Client: The target is a colicin D domain-containing protein from Actinomycetes, possibly just one domain of it: MHAADFGVSGPYNKANGQAFIGAVERFMKSPGAIQVRGTFRGQDAIHYVDPDTGLHASFAANGPSVGEYLGGWKSGGDQLTYLLQQGKL

My starting nanobody, numbered sequentially along the chain, is: QVQLQESGGGLVQAGGSLRLSCAASERTFSDYPMGWFRQGPGKEREFAAAIFGGGGSAYYADSVKGRFTISRDNDKNTVYLQMNSLKPDDTAVYYCAAMPRGVLGTINNPDDWLYWGQGTQVTVSS

Computed backbone of the complex, before any changes:
Amino acid sequence: MHAADFGVSGPYNKANGQAFIGAVERFMKSPGAIQVRGTFRGQDAIHYVDPDTGLHASFAANGPSVGEYLGGWKSGGDQLTYLLQQGKL
Amino acid sequence: QVQLQESGGGLVQAGGSLRLSCAASERTFSDYPMGWFRQGPGKEREFAAAIFGGGGSAYYADSVKGRFTISRDNDKNTVYLQMNSLKPDDTAVYYCAAMPRGVLGTINNPDDWLYWGQGTQVTVSS
């Protein structure tokens, strides 16, 4: 569902899975992304957020799963505002 | 290092308008998130508005949304806060702030903003 928000379209397969990982990594390094400390469904997380497009990718901030991708999509409106102001998803 | 200077504060009647300006000292700050915070009497400094450098997306505290507009002029290294429909509760010292790229935090938390102006007083009388 959310791979298209990162510019990856088409059927699920190994090539598109690798392209999705690459797209997320490129997003995290992009100059438009800021880092927001907060939570993802109650789990401590670091969110990479582009405030202009609403694209975000969230990663576990601590614990045995630290650094694991938790999710990402293109947010807008109140959800994006809440993410930037409170750090909560 | 960015130096910030606010101007445009003053005394205004409730329902009135005021425009604040914040000039940065030297260089293009087009990549920096910029914002306005305010501190009312006996209160902690609170977020009012932020504007991002890229596409110029703006975000507001609920208490000012629809009444305040943040904007920026990157050629002049200046950020503005247009304040309309002012209320006595808007009385505060207003501070301009900049968040350098790479700082972990949220736009609501003043501790996550690195550079601050000296503040300009806005007083709204009833």

How does it sit?

Consultant: In CDR2, binder G55 and S57 hydrogen-bond to the target's P51–D52 loop, while binder F52 and Y59 reach from that loop to helical target L84. In CDR3, binder G105 pairs backbones with target strand residue Q35, and binder residues 106–108 lie along target L84, Q85 and Q86. All structures and outcomes here come from computation, not experiment.

Client: The first round is G54L+I107L. Binder G54 grazes target D52, and I107 rests on target L84 and Q85, with a backbone bond to L84. Keep or toss, binding-wise?

Consultant: Keep; predicted binding improves, making this the baseline. Both new residues retain the old contacts, and binder N108 gains a backbone-to-backbone bond with target Q85. CDR3 may settle better against the helix, though neither mutation can take sole credit.

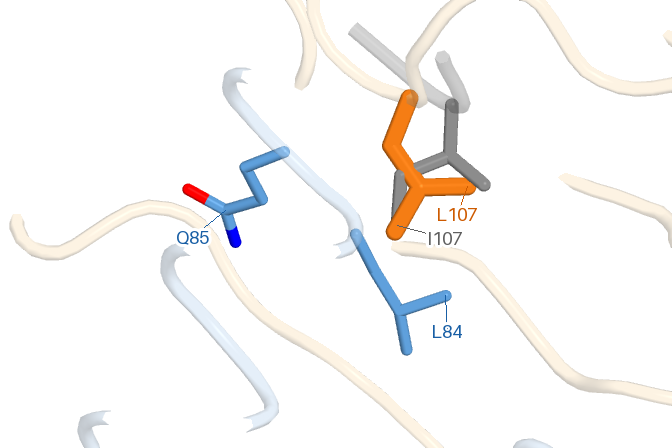
I107L beside target L84 and Q85, with the old side chain gray, the new one orange and target residues blue. In every panel, a dashed line is a polar contact in that particular model; the text goes by what most predictions agree on, which may be fewer bonds.

Client: Binder S57 hydrogen-bonds to the backbone of target P51 and makes both side-chain and backbone bonds to D52. Tell me if S57N compromises binding.

Consultant: Yes, predicted binding is badly compromised. N57 still bonds to both residues, but its own backbone bond to target D52 disappears. The longer amide probably fits poorly where a small hydroxyl sits snugly.

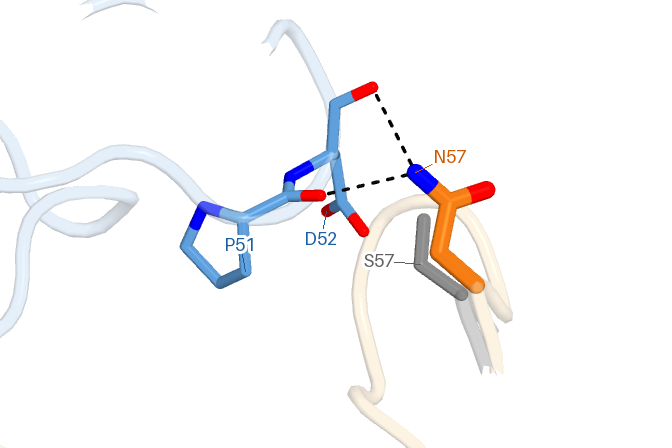
S57N beside target P51 and D52.

Client: Does binding survive S57N+N108D intact? Binder S57 holds that same loop, and N108 lies on target Q85, bonded backbone to backbone.

Consultant: No, it is predicted to weaken sharply, with no reliable placement on the target. S57N is damaging alone, so the part played by N108D is unclear.

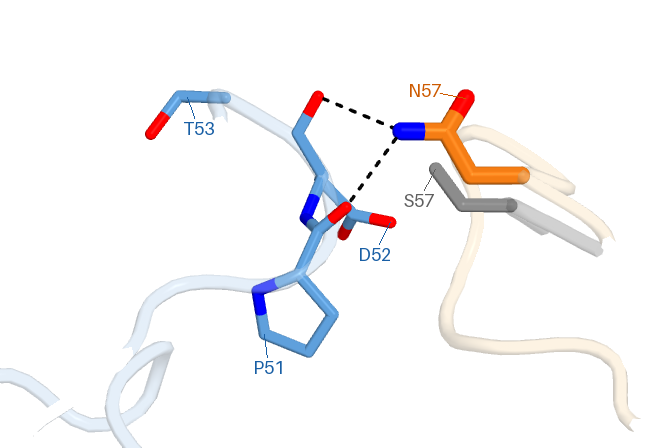
S57N with target P51, D52 and T53.

Client: Binder G55 and G102 make backbone bonds to target D52 and Q35, respectively. Is binding enhanced by G55D+G102N?

Consultant: No, greatly diminished in the prediction, and the pose is too uncertain to read. An aspartate near target D52 could be repelled, but I can't separate the two mutations.

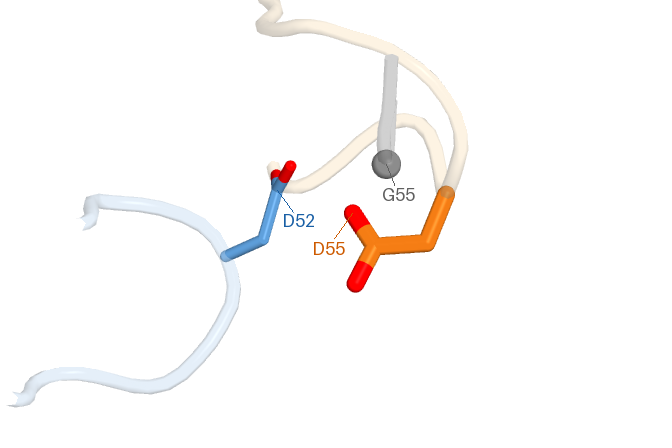
G55D beside target D52.

Client: Is F52W+G102T expected to keep, gain or lose binding? Binder F52 leans on target I34 and P51, and G102 has its bond to target Q35.

Consultant: Likely to lose a great deal, and no dependable pose emerges. Tryptophan may be too bulky here, or branched threonine may strain CDR3.

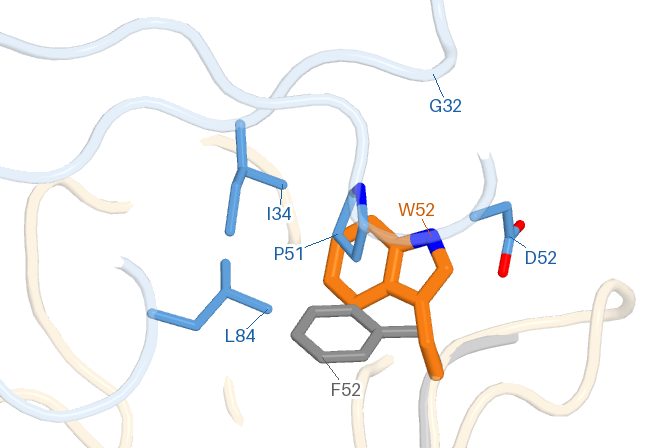
F52W among target G32, I34, P51, D52 and L84.

Client: Does G102Y+L107Q lose affinity? Binder G102 pairs with target Q35, while L107 covers target L84 and Q85.

Consultant: Yes, much of the predicted affinity is lost, and the placement is again uncertain. Glutamine would put a polar group by hydrophobic target L84, and tyrosine adds considerable bulk; either could be responsible.

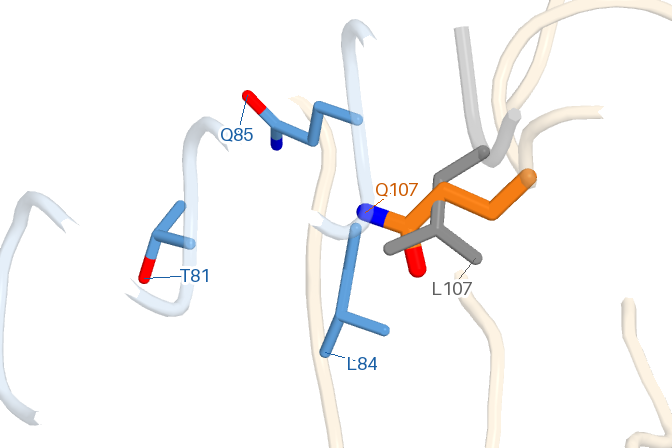
L107Q with target T81, L84 and Q85.

Client: Binder Y59 bonds to target P51's backbone and lies across P51, L80, T81 and L84, while L107 sits on target L84 and Q85. Y59N+L107M: keep or toss?

Consultant: Toss; modelled binding worsens. N59 trades the ring's contacts for packing and a hydrogen bond with target Q85, while M107 retains leucine's contacts. Binder F52 reaches target L84, and binder R101 bonds to target P31. These shifts don't reveal which mutation is costly.

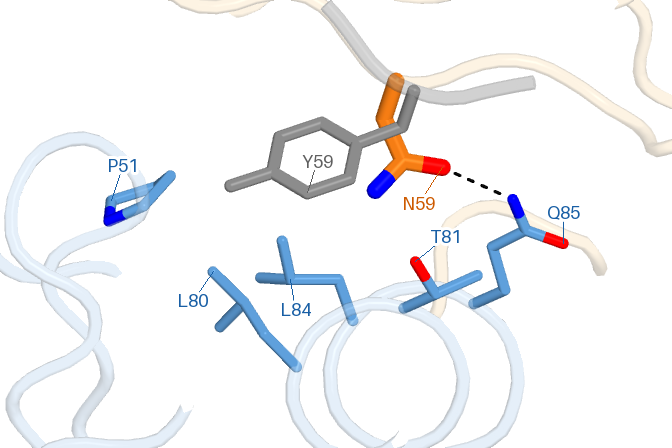
Y59N with target P51, L80, T81, L84 and Q85.

Client: Binder G55 touches target D52 through a backbone bond. Tell me if G55V compromises binding.

Consultant: Yes, computed binding is compromised. V55 keeps that bond and presses on target D52, but binder S57 loses its bond to target P51 and its backbone bond to D52. A side chain here seems to push the neighbouring serine out of position.

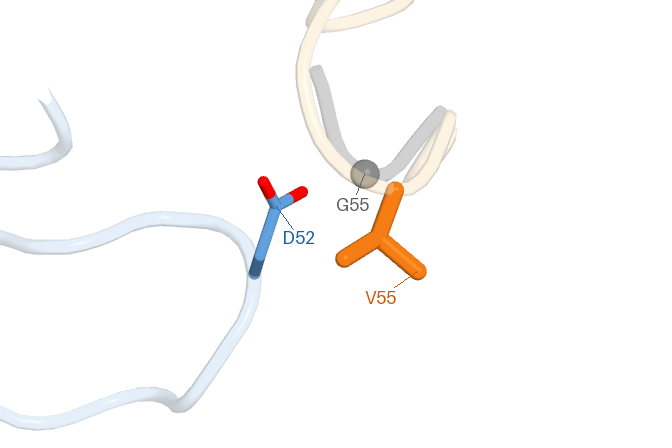
G55V beside target D52.

Client: Does binding survive Y59S+G102D intact? Binder Y59 spans target P51, L80, T81 and L84, and G102 bonds to target Q35.

Consultant: Yes, and it is predicted to improve, so this becomes the baseline. S59 hydrogen-bonds to target Q85, while D102 only brushes Q35. Binder F52 gains target L84, and binder R101 packs against and bonds to target P31. Similar shifts accompany Y59N+L107M, so they don't explain the gain, but the tyrosine is evidently dispensable.

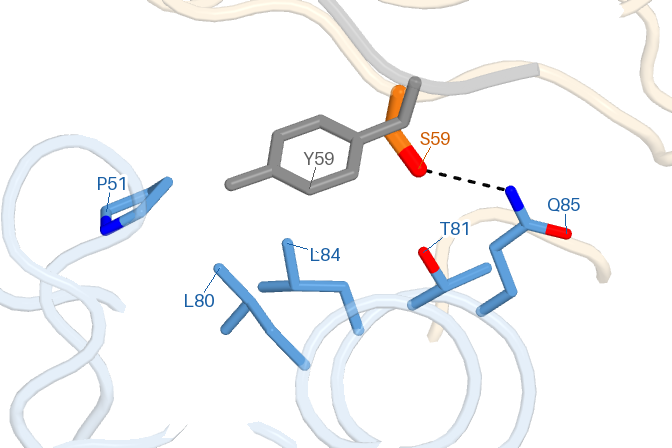
Y59S with target P51, L80, T81, L84 and Q85.

Client: Is binding enhanced by D102G+L107I? Binder D102 skims target Q35, and L107 still holds target L84 and Q85.

Consultant: No, the prediction has it diminished. Restoring these starting residues leaves their contacts unchanged, so the cause is obscure. At least one of D102 and L107 appears to help.

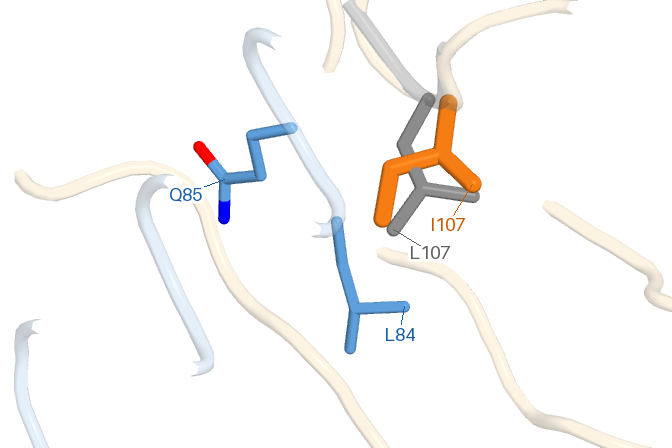
L107I beside target L84 and Q85.

Client: Binder S57 bonds to target P51 and D52, and N108 bonds to target Q85 through side chain and backbone. Should I expect S57H+N108D to keep, gain or lose binding?

Consultant: Likely to lose heavily. H57 packs against target P51 and L80, but only its backbone bond to D52 remains. D108 lacks asparagine's donor group and loses the side-chain bond to target Q85. Added packing apparently can't replace those hydrogen bonds.

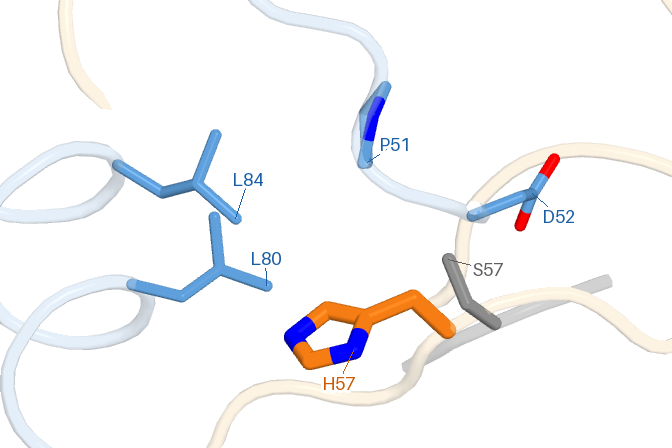
S57H with target P51, D52, L80 and L84.

Client: Binder F52 now contacts target I34, P51 and L84. Does F52V lose affinity?

Consultant: No, it gains predicted affinity and becomes the baseline. V52 touches only target P51, and binder R101 stops packing on target P31. However, binder L54 now meets target G32 and makes a backbone bond to D52. Removing the ring probably lets CDR2 sit closer.

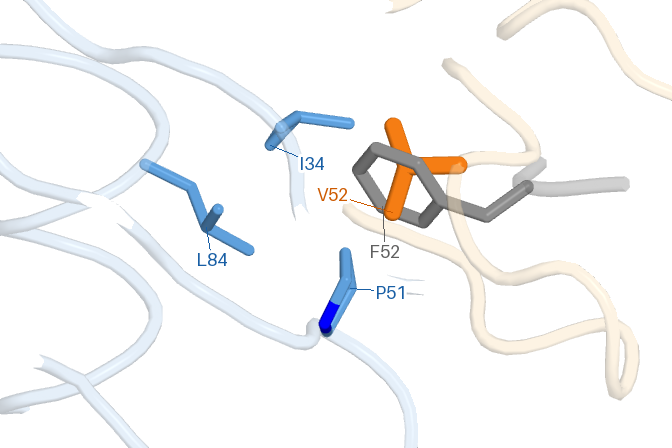
F52V with target I34, P51 and L84.

Client: Neither binder P33, in CDR1, nor M99, in CDR3, touches the target consistently. P33I+M99R: keep or toss?

Consultant: Keep; computed binding improves, and the baseline takes both. I33 packs against target I34, while R99 just reaches target Q35. The new hydrophobic contact is a plausible reason, though it isn't tested alone.

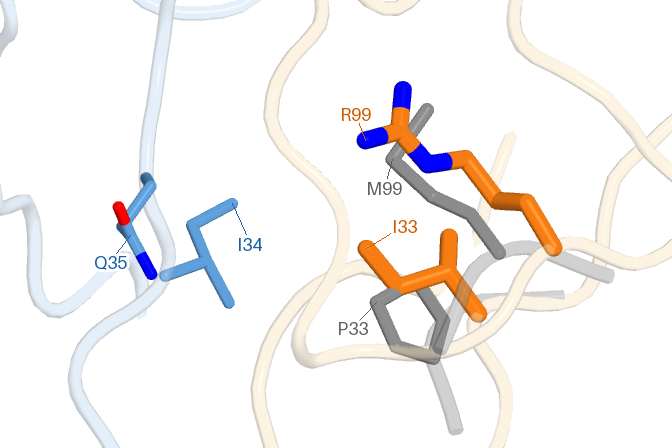
P33I+M99R beside target I34 and Q35.

Client: Binder G55 bonds to target D52, and R99 lightly touches target Q35. Tell me if G55D+R99S compromises binding.

Consultant: Yes, in the model it does. D55 keeps the backbone bond but brings like charges together, and S99 has no lasting contact. Binder R101 gains target I34, but binder S57, L104 and G105 lose contacts with target P51, V36 and Q35, respectively. Repulsion and crowding at 55 probably contribute.

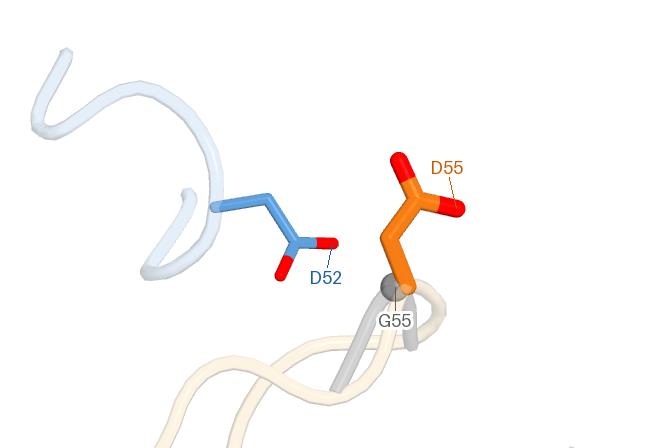
G55D beside target D52.

Client: Does binding survive I33R+D102N intact? Binder I33 rests against target I34, and D102 grazes target Q35.

Consultant: No, predicted binding weakens severely. R33 hardly reaches target P31 and I34, and N102 drifts out of contact. Binder L104 leaves target I46, and binder G105 loses a backbone bond with target R37. Either mutation might be loosening the hold on the strand.

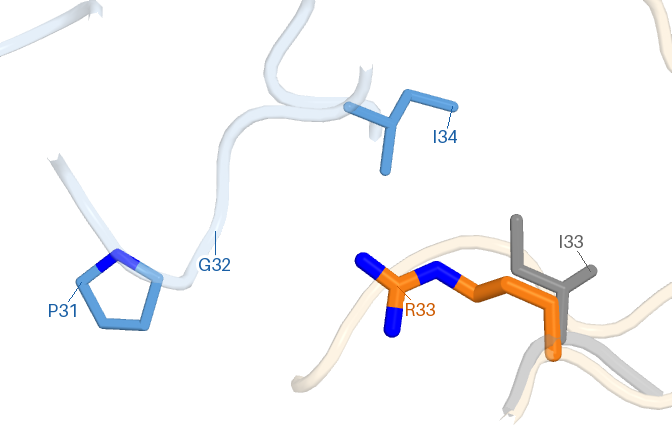
I33R with target P31, G32 and I34.

Client: Is binding enhanced by G53R+G55F? Binder G53 skims target P51 and D52, and G55 has its backbone bond to D52.

Consultant: No, modelled binding is much diminished. R53 forms a salt bridge with target D52 and bonds to G32's backbone. Yet F55 loses contact, and binder L54 lets go of target P31, G32 and D52. The bulk probably distorts this turn, outweighing the salt bridge.

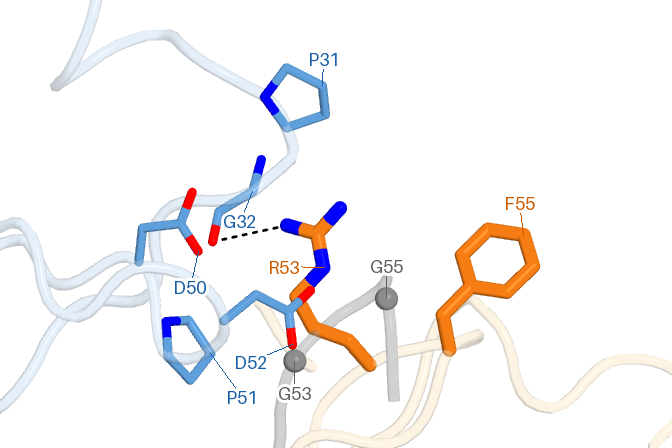
G53R+G55F with target P31, G32, D50, P51 and D52.

Client: Binder R101 brushes target I34, and D112 forms a salt bridge with target R37. Is R101I+D112Q expected to keep, gain or lose binding?

Consultant: Likely to lose substantially. I101 packs against target I34, but Q112 makes no stable contact. Binder G105's bond with target R37 and binder S57's with target P51 also vanish. Losing the salt bridge is a plausible cause, though R101I may contribute.

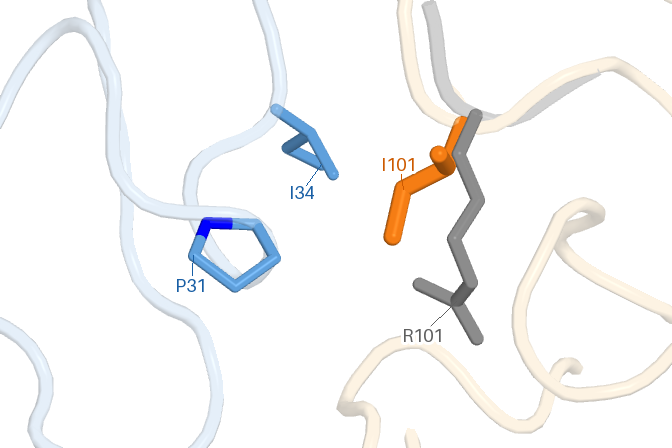
R101I with target P31 and I34.

Client: Which design comes out best overall?

Consultant: The one carrying P33I+F52V+G54L+Y59S+M99R+G102D+I107L, with a confident pose and far better predicted binding than the start: QVQLQESGGGLVQAGGSLRLSCAASERTFSDYIMGWFRQGPGKEREFAAAIVGLGGSASYADSVKGRFTISRDNDKNTVYLQMNSLKPDDTAVYYCAARPRDVLGTLNNPDDWLYWGQGTQVTVSS

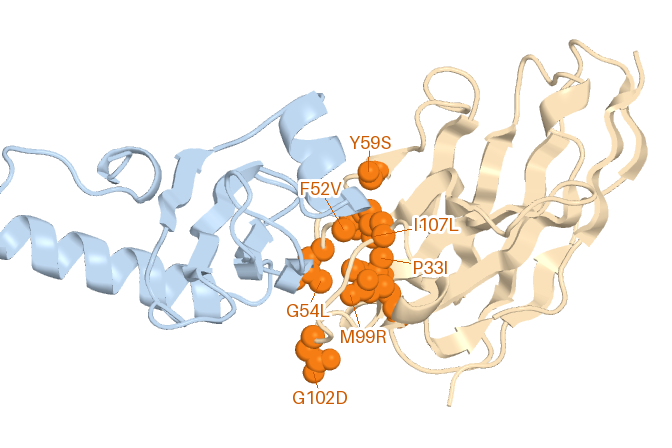
The whole final complex, with the target pale blue, the binder pale orange and side chains that differ from the start as orange spheres.

Client: What does this target want from a binder?

Consultant: At the target's P51–D52 loop, the predictions favor a compact CDR2: a small hydrophobe at binder 52, glycine at 55 and serine's hydroxyl at 57. Along the target strand, they favor hydrophobic binder I33 against I34 and L104 against V36 and I46, with binder G105 pairing backbones and acidic D112 meeting target R37. On the helix, they favor leucine at binder 107 against target L84, with small polar S59 and N108 bonding to target Q85. Binder L54, R99 and D102 are worth retaining, although, like I33, S59 and L107, they only ever improve predictions in pairs.

The predictions argue against larger residues at binder 55 or 57, an acid beside target D52, and extra contacts that cost existing hydrogen bonds.